Antibody substitutions at the surface of ribosome-binding factor A

Target, ribosome-binding factor A from the Parcubacteria group: MKERRRERLASFIREELPDFFKQEFDVLVNVLISILHIEITESGARTDVFVSVFPDDHKEQVAKALKMRENKAAHFLRSRLRSKYAPAVRFHVR

Starting antibody Fv: VH: QVQLVQSGAEVKKPGASVKVSCKASGYTFTDYNFVWVRQAPGQGLEWMGDLKVDPRKTFYSENFKGRVTMTRDTSTSTVYMELSSLRSEDTAVYYCARKLRTSTRVPHWGQGTLVTVSS VL: DIQMTQSPSSLSASVGDRVTITCQASQDILTFLSWYQQKPGKAPKLLIYYADSLEDGVPSRFSGSGSGQDYTLTISSLQPEDFATYYCLQSAKRPWTFGQGTKLEIK

Predicted starting complex, target first:
Amino acid sequence: MKERRRERLASFIREELPDFFKQEFDVLVNVLISILHIEITESGARTDVFVSVFPDDHKEQVAKALKMRENKAAHFLRSRLRSKYAPAVRFHVR
Amino acid sequence: QVQLVQSGAEVKKPGASVKVSCKASGYTFTDYNFVWVRQAPGQGLEWMGDLKVDPRKTFYSENFKGRVTMTRDTSTSTVYMELSSLRSEDTAVYYCARKLRTSTRVPHWGQGTLVTVSS
Amino acid sequence: DIQMTQSPSSLSASVGDRVTITCQASQDILTFLSWYQQKPGKAPKLLIYYADSLEDGVPSRFSGSGSGQDYTLTISSLQPEDFATYYCLQSAKRPWTFGQGTKLEIK
Repeated sequence: MKERRRERLASFIREELPDFFKQEFDVLVNVLISILHIEITESGARTDVFVSVFPDDHKEQVAKALKMRENKAAHFLRSRLRSKYAPAVRFHVR
Repeated sequence: QVQLVQSGAEVKKPGASVKVSCKASGYTFTDYNFVWVRQAPGQGLEWMGDLKVDPRKTFYSENFKGRVTMTRDTSTSTVYMELSSLRSEDTAVYYCARKLRTSTRVPHWGQGTLVTVSS
Repeated sequence: DIQMTQSPSSLSASVGDRVTITCQASQDILTFLSWYQQKPGKAPKLLIYYADSLEDGVPSRFSGSGSGQDYTLTISSLQPEDFATYYCLQSAKRPWTFGQGTKLEIK
């Protein structure tokens, strides 16, 4: 995948993925999940999403909840792209 | 090994206060936060609140708001729970417990402190 | 506040039996659930955290499952030392709330 196309995909994901966090984690009052950066593999097959969690009390459990939702996140992004393409999503909590 | 050693049993009259200590052994005291849980005789477990050590911040159950104060002394690696205006229904075993700052998993518990409130 | 409803409140079983205990949360708790064992006169002991993660040093006969509002603790082959009261705890939202407990008795 060309670098410019990866950059546009990363920008799209950065804009759309916060809606997914809001949808999935609204029960966690006063917890913020923020995207630090996004890395897409050269093939475009995998998207690594690096996030922070504030306050840090829930960090370990949010990391687990995000990992359980990696496939759901990929489906969410595919529906927003209106595409047959669905990159694998991997979350990393820092 | 992590140890949480609590102060000994206390007998109090209604209207008094009690201050339970919980001394943590191990290394970095500030990597951990503390939880207080009580259990009345024959009853279940009740969350009283938690204390973030650094920076210091407390969260109290509304059932105890205004009567409970949680403090720490970093120089002695000790946390305290003080319950004021004691009533007979405050008779319980009071537990301190420890968790990592980044977690709500609570693997380490003190031995418990029996507080008896009687006329 | 999130209410935790634990079932059954008491249970009798024989050594070797498979035992299940359930907790239902009043709202989605996102696997922010732990299971504790408590023996008389002792502090609670953590068995399972984050719904299905086994705490170090806990026998593999203990397992947890569930998501959303419904969670289960399973003991695959009951041992005499498993006689205790079991509690679930939700930690998704303050105030943290325990289930009312399940007293497990050996027949």

The site spans two stretches of the target. One runs from helical Glu24 into the loop Phe25 to Val29. The other runs from the loop Pro55 to His58 into a helix bearing Lys59, Glu60, Gln61, Lys64, Met68 and Arg69. Antibody residues carry H: or L: for the heavy or light chain and are numbered sequentially along each; target residues have no prefix.

All structures here are computed, and every effect on binding comes from a calculated interface score rather than an experiment. Each variant is made from, and compared with, the best design so far, called the reference. At first this is the starting Fv, which has no reliably predicted position on the target.

1. What happens with asparagine in place of H:Lys52 and tryptophan in place of H:Thr102? Result: The variant is inferior by the score. Neither it nor the reference docks convincingly, so no contacts can explain the effect of these CDR-H2 and CDR-H3 substitutions.

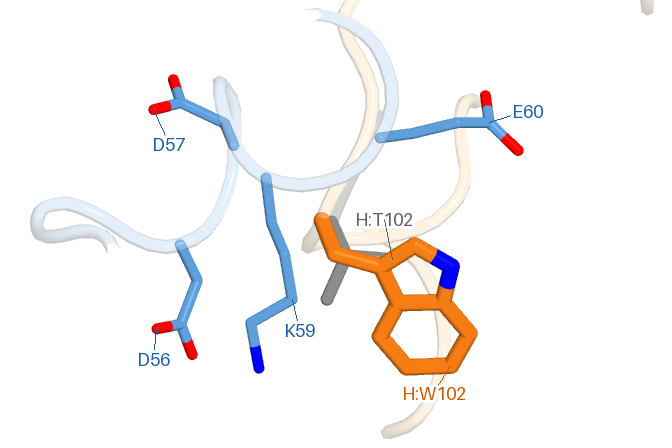
Tryptophan in place of H:Thr102 beside Asp56, Asp57, Lys59 and Glu60, with the old side chain gray, the new one orange and target residues blue. Throughout, dashed lines are the polar contacts of just the one model drawn; the text counts only contacts that most of the models share.

2. What about arginine in place of H:Leu100 and tyrosine in place of H:Thr102, both in CDR-H3? Result: This pair is also inferior. The placement remains uncertain, leaving the cause unknown.

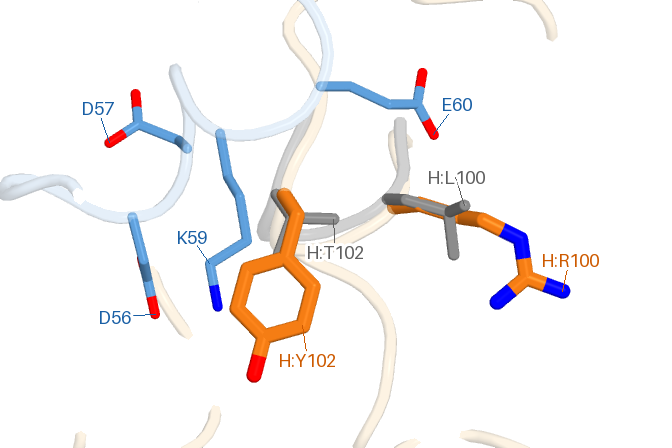
Arginine in place of H:Leu100 and tyrosine in place of H:Thr102, with Asp56, Asp57, Lys59 and Glu60.

3. How does the Fv fare with alanine in place of H:Pro107, asparagine in place of L:Tyr50 and aspartate in place of L:Ser53? Result: It is far superior by the score and becomes the reference. A credible complex now appears. In CDR-L2, L:Asn50 rests against Lys64 and makes a backbone hydrogen bond to it, while L:Asp53 forms a salt bridge with the same lysine. H:Ala107 in CDR-H3 has no consistent target contact. Charge pairing plausibly helps, though the three substitutions share the credit.

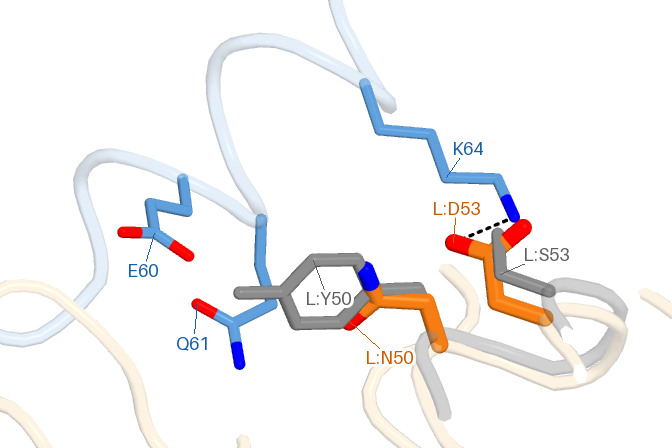
Asparagine in place of L:Tyr50 and aspartate in place of L:Ser53, with Glu60, Gln61 and Lys64.

4. What does tryptophan in place of L:Asp53 do? Result: The variant is far inferior. The carboxylate that paired with Lys64 is gone, and the complex is no longer reliably predicted. Lost charge, added bulk or both could be responsible.

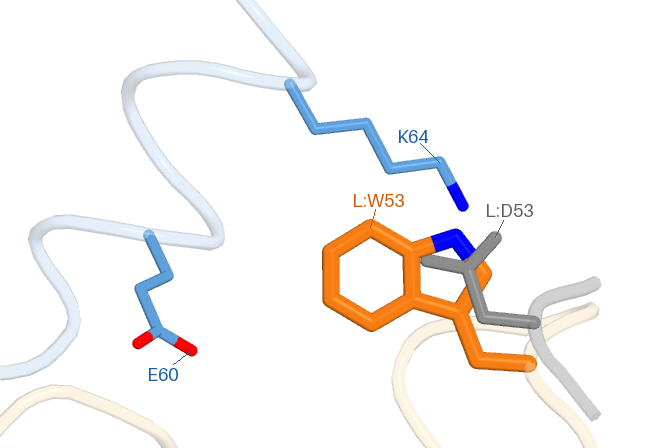
Tryptophan in place of L:Asp53, with Glu60 and Lys64.

5. And glycine in place of H:Leu100? Result: By the score this is superior, and it is carried forward as the reference. The leucine only grazes Glu60, and glycine makes no lasting contact, so the contacts do not explain the gain. Extra freedom for CDR-H3 is one possibility.

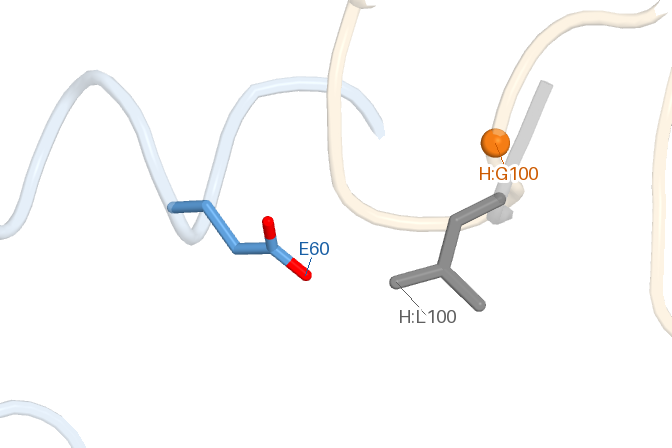
Glycine in place of H:Leu100, with Glu60.

6. What follows from asparagine in place of H:Thr102, leucine in place of L:Asn50 and asparagine in place of L:Ser91? Result: The combination is far inferior. H:Thr102 lies against Asp56 and Lys59, hydrogen bonds backbone to backbone with Lys59 and Glu60, and makes a further bond to Glu60; asparagine keeps only the Asp56 contact. L:Leu50 retains the Lys64 contacts and adds Gln61, while L:Asn91 in CDR-L3 loses a backbone bond to His58. The broken CDR-H3 network is a likely contributor, but is not isolated.

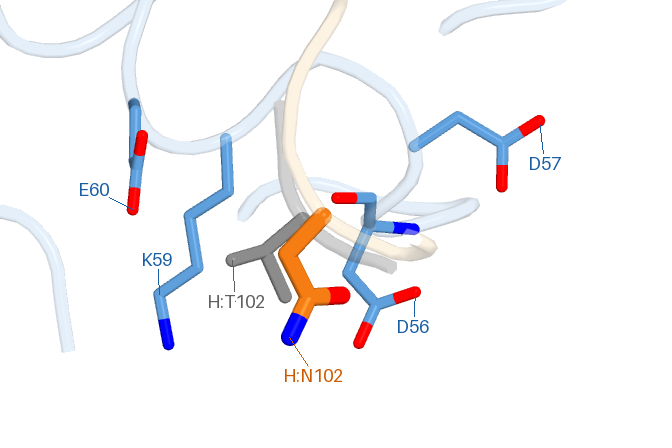
Asparagine in place of H:Thr102, with Asp56, Asp57, Lys59 and Glu60.

7. What comes of valine in place of L:Thr31 and arginine in place of L:Lys93? Result: The score rates the pair far superior, and both enter the reference. In CDR-L1, threonine touches only Met68, whereas valine reaches Gln61, Lys64 and Met68. In CDR-L3, arginine keeps lysine's packing on Val27 and Val29 and adds hydrogen bonds to the backbone of Asp26 and Val27. H:Thr102 gains packing on Glu60, though L:Ser91 loses its His58 bond. Either substitution could help: valine suits the nonpolar parts of the helix side chains, and arginine offers several donors to a loop's carbonyls.

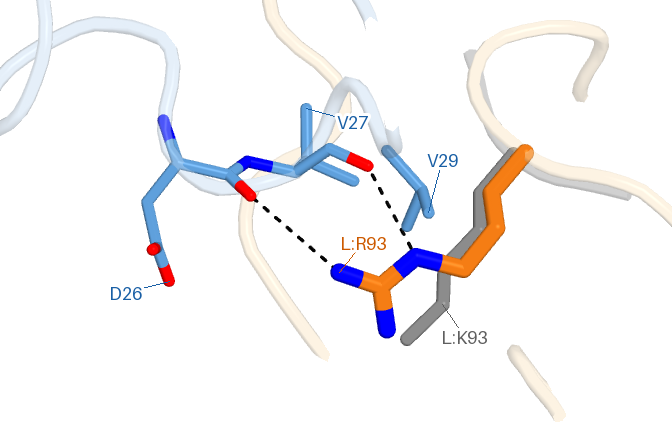
Arginine in place of L:Lys93, with Asp26, Val27 and Val29.

8. What is the effect of threonine in place of H:Ser103 and histidine in place of L:Asn50? Result: The variant is about level with the reference, which stays. Threonine preserves serine's backbone bond with Asp57 and packing on Glu60, and adds a hydrogen bond to Gln61. Histidine keeps the backbone bond to Lys64 but packs on Gln61, giving up asparagine's Gln61 bond and Lys64 packing. Gains and losses may cancel.

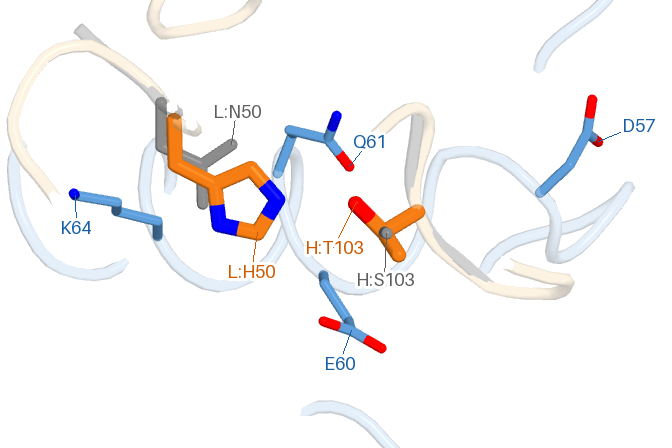
Threonine in place of H:Ser103 and histidine in place of L:Asn50, with Asp57, Glu60, Gln61 and Lys64.

9. What about tyrosine in place of L:Leu30, isoleucine in place of L:Ala92 and threonine in place of L:Arg93? Result: This variant is far inferior by the score. In the reference all three positions touch Val27, with L:Leu30 also covering Phe25 and Leu28; the variant has no dependable placement. Crowding from two larger side chains, or the loss of arginine's bonds, may unseat it.

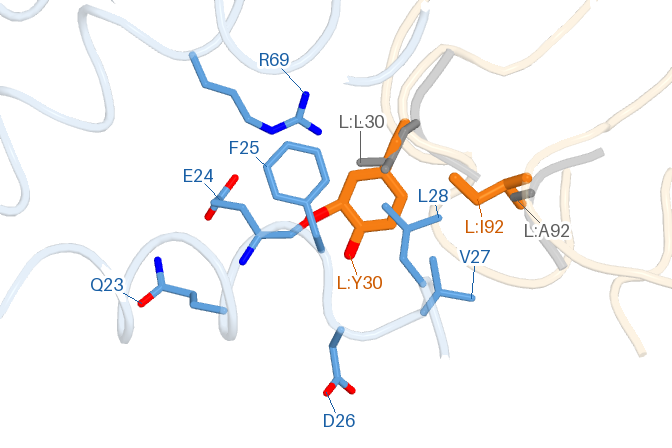
Tyrosine in place of L:Leu30 and isoleucine in place of L:Ala92, with Gln23 through Leu28 and Arg69.

10. How does leucine in place of L:Phe32 fare? Result: It is inferior. The CDR-L1 phenylalanine spans Leu28, His58 and Gln61, touching both stretches of the site. Leucine misses Leu28, and nearby contacts reshuffle, with H:Thr104 losing a hydrogen bond to Gln61 and H:Ser103 gaining one. The smaller side chain seems to underfill this space.

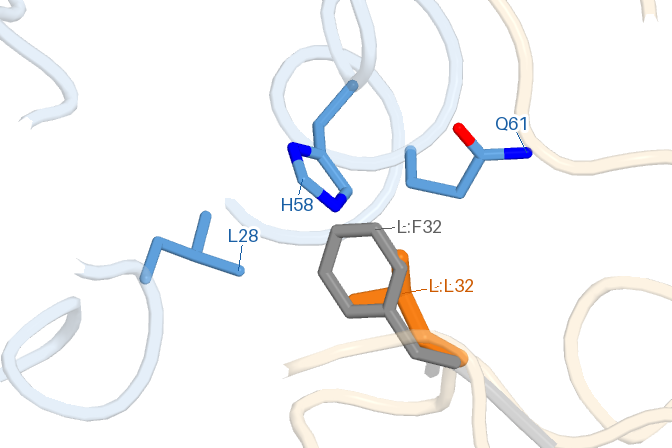
Leucine in place of L:Phe32, with Leu28, His58 and Gln61.

11. What happens with isoleucine in place of H:Arg105, tryptophan in place of L:Phe32 and tyrosine in place of L:Asp52? Result: The score is essentially unchanged, and the substitutions are not kept. Tryptophan retains phenylalanine's contacts, adds Phe25 and Val62, and hydrogen bonds to His58. Tyrosine trades a Lys64 salt bridge for packing on Met68, and L:Asn50 loses its backbone bond to Lys64. H:Ile105, like arginine, only brushes Gln61. The larger ring may offset the losses at Lys64.

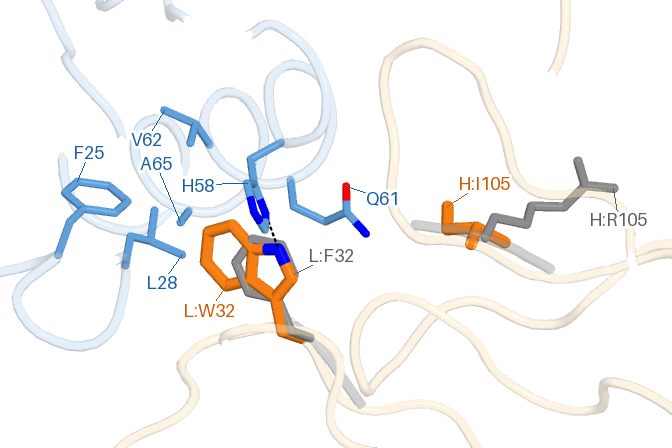
Tryptophan in place of L:Phe32 and isoleucine in place of H:Arg105, with Phe25, Leu28, His58, Gln61, Val62 and Ala65.

12. What does serine in place of H:Thr104 do? Result: The score finds it inferior. Serine still hydrogen bonds to Gln61, but threonine's additional backbone bond to that residue disappears. So do the salt bridge from L:Arg94 to Asp57 and the packing of H:Thr102 on Glu60. Threonine's branched side chain may help hold CDR-H3 in shape.

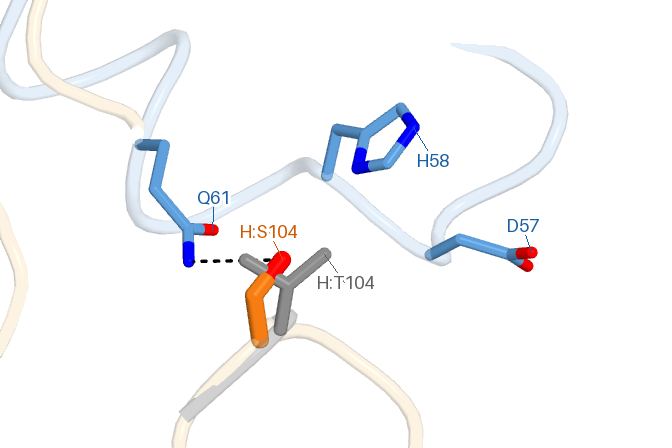
Serine in place of H:Thr104, with Asp57, His58 and Gln61.

13. And glutamate in place of L:Asp28? Result: The variant ties with the reference, more or less, and does not replace it. Aspartate in CDR-L1 scarcely meets Val27, whereas the longer glutamate forms a salt bridge with Arg69. Meanwhile L:Arg94 loses its bridge to Asp57, so one ion pair apparently substitutes for another.

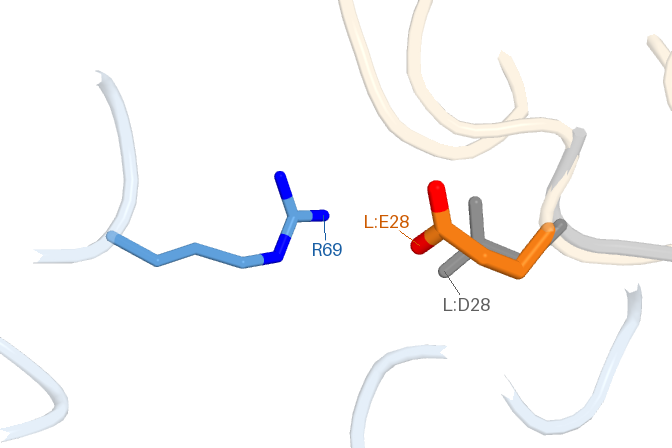
Glutamate in place of L:Asp28, with Arg69.

14. What comes of phenylalanine in place of L:Arg93? Result: It proves far inferior by the score. The ring lies against Val27 and Leu28 but cannot donate arginine's hydrogen bonds to the Asp26 and Val27 backbone. The Val29 contact goes, as does L:Ala92's packing on Val27. Despite its hydrophobic side chains, this loop appears to need a polar partner here.

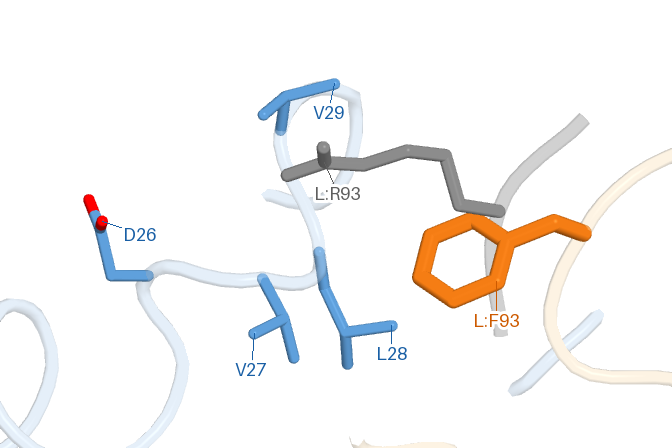
Phenylalanine in place of L:Arg93, with Asp26, Val27, Leu28 and Val29.

15. What about tyrosine in place of L:Val31? Result: The variant is far inferior. Tyrosine keeps Met68 and reaches Ala65, but loses valine's contacts with Gln61 and Lys64, and H:Thr104 loses a hydrogen bond to Gln61. A new salt bridge from L:Asp28 to Arg69 does not compensate. The ring is probably too large to sit where valine does.

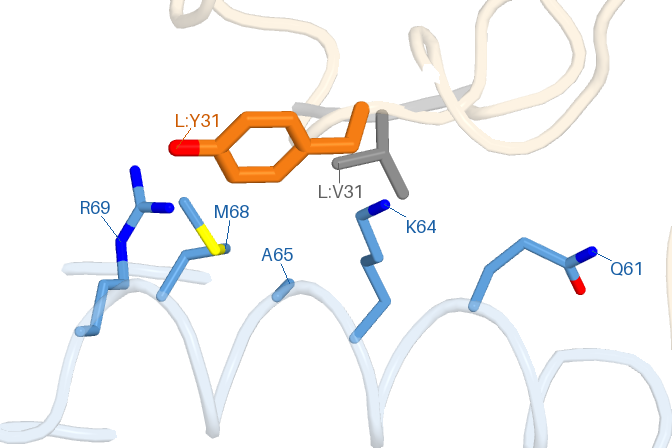
Tyrosine in place of L:Val31, with Gln61, Lys64, Ala65, Met68 and Arg69.

16. How does tyrosine in place of L:Asn50, restoring the starting residue, fare? Result: By the score it is far inferior. Tyrosine keeps the Lys64 contacts, packs on Glu60 and Gln61, and hydrogen bonds to Glu60 instead of Gln61. However, H:Thr102 no longer packs on Glu60, nor L:Val31 on Gln61. The long ring may gain its contacts by displacing its neighbors, which suggests that removing it helped variant 3.

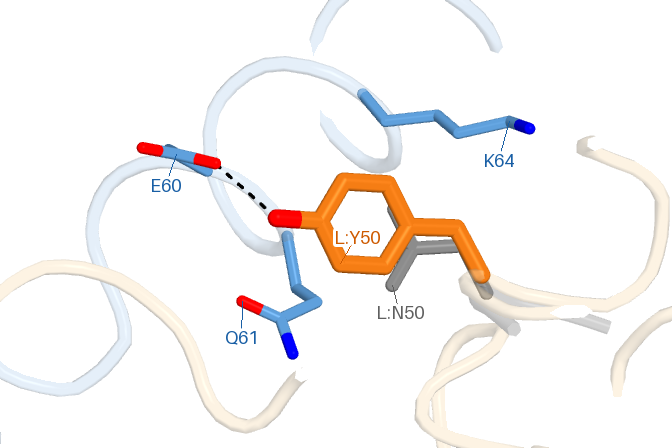
Tyrosine in place of L:Asn50, with Glu60, Gln61 and Lys64.

17. What follows from valine in place of H:Thr102, arginine in place of L:Ser91 and asparagine in place of L:Arg93? Result: Together they are far inferior. Valine has threonine's shape without its hydroxyl, and keeps only Asp56 packing and the backbone bond with Glu60. H:Ser103 and H:Thr104 lose their backbone bonds too. L:Asn93 touches only Val29, and L:Arg91, like serine, hardly meets His58. Hydrogen bonds fail on both stretches, so the blame cannot be assigned to one substitution.

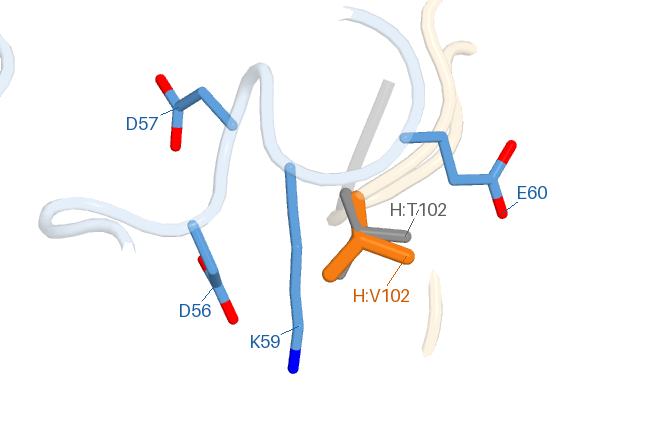
Valine in place of H:Thr102, with Asp56, Asp57, Lys59 and Glu60.

18. What happens with valine in place of H:Thr104, asparagine in place of L:Leu30 and tyrosine in place of L:Val31? Result: The score places this variant far below the reference. H:Val104 packs on His58 and Gln61 and keeps the backbone bond, but loses the other bond to Gln61. L:Asn30 stays against Phe25 and hydrogen bonds to Arg69 and the Glu24 backbone, while leaving Val27 and Leu28. L:Tyr31 touches only Met68. That tyrosine is costly alone, so the effect of the other two remains unclear.

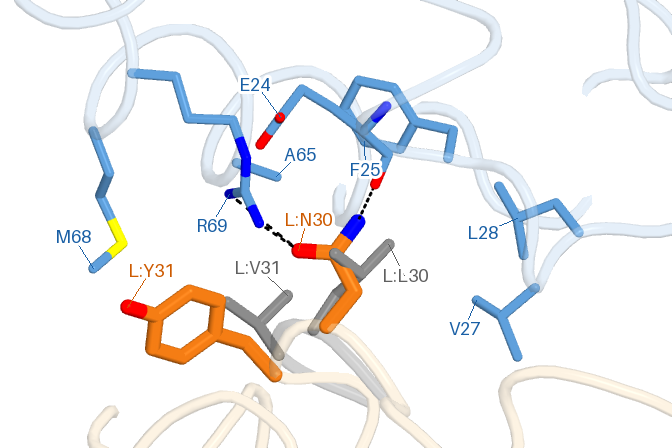
Asparagine in place of L:Leu30 and tyrosine in place of L:Val31, with Glu24, Phe25, Val27, Leu28, Ala65, Met68 and Arg69.

The best design overall is variant 7, far superior to the start by the score and with a confidently predicted interface. It carries H:Gly100, H:Ala107, L:Val31, L:Asn50, L:Asp53 and L:Arg93.

Its sequence: VH: QVQLVQSGAEVKKPGASVKVSCKASGYTFTDYNFVWVRQAPGQGLEWMGDLKVDPRKTFYSENFKGRVTMTRDTSTSTVYMELSSLRSEDTAVYYCARKGRTSTRVAHWGQGTLVTVSS VL: DIQMTQSPSSLSASVGDRVTITCQASQDILVFLSWYQQKPGKAPKLLIYNADDLEDGVPSRFSGSGSGQDYTLTISSLQPEDFATYYCLQSARRPWTFGQGTKLEIK

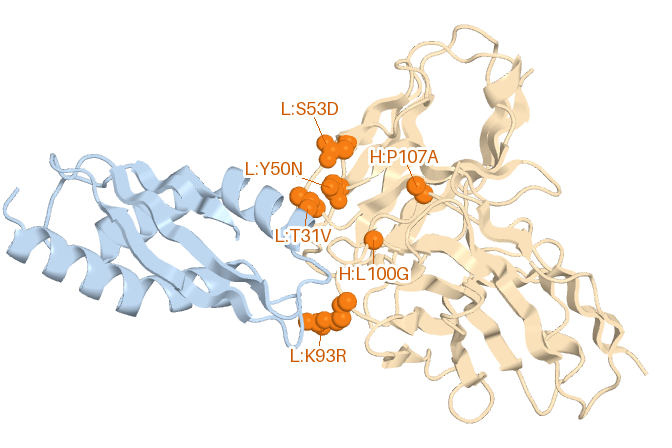
The whole final complex, with the target pale blue, the antibody pale orange and side chains that differ from the start as orange spheres.

What does this target want from a binder? Along the helix, the predictions favor compact side chains at L:Val31 and L:Asn50, with the acidic L:Asp52 and L:Asp53 flanking Lys64. From Asp56 to Gln61 they favor the small hydroxyl-bearing run of H:Thr102, H:Ser103 and H:Thr104, much of it bonding through the backbone, although H:Thr102 is only ever changed alongside other residues. H:Lys52 and L:Arg94 supply positive charges for Asp57.

At the Phe25 to Val29 loop, the modelled interface rests on nonpolar packing from L:Leu30 and L:Ala92 and on L:Arg93 bonding to the backbone. An aromatic ring at L:Phe32 is favored for linking the two stretches.

The predictions argue against tyrosine at light-chain positions 31 and 50, tryptophan in place of L:Asp53, phenylalanine in place of L:Arg93, and shrinking L:Phe32 or H:Thr104. A new contact is a poor guide to predicted binding when it comes at the expense of existing ones.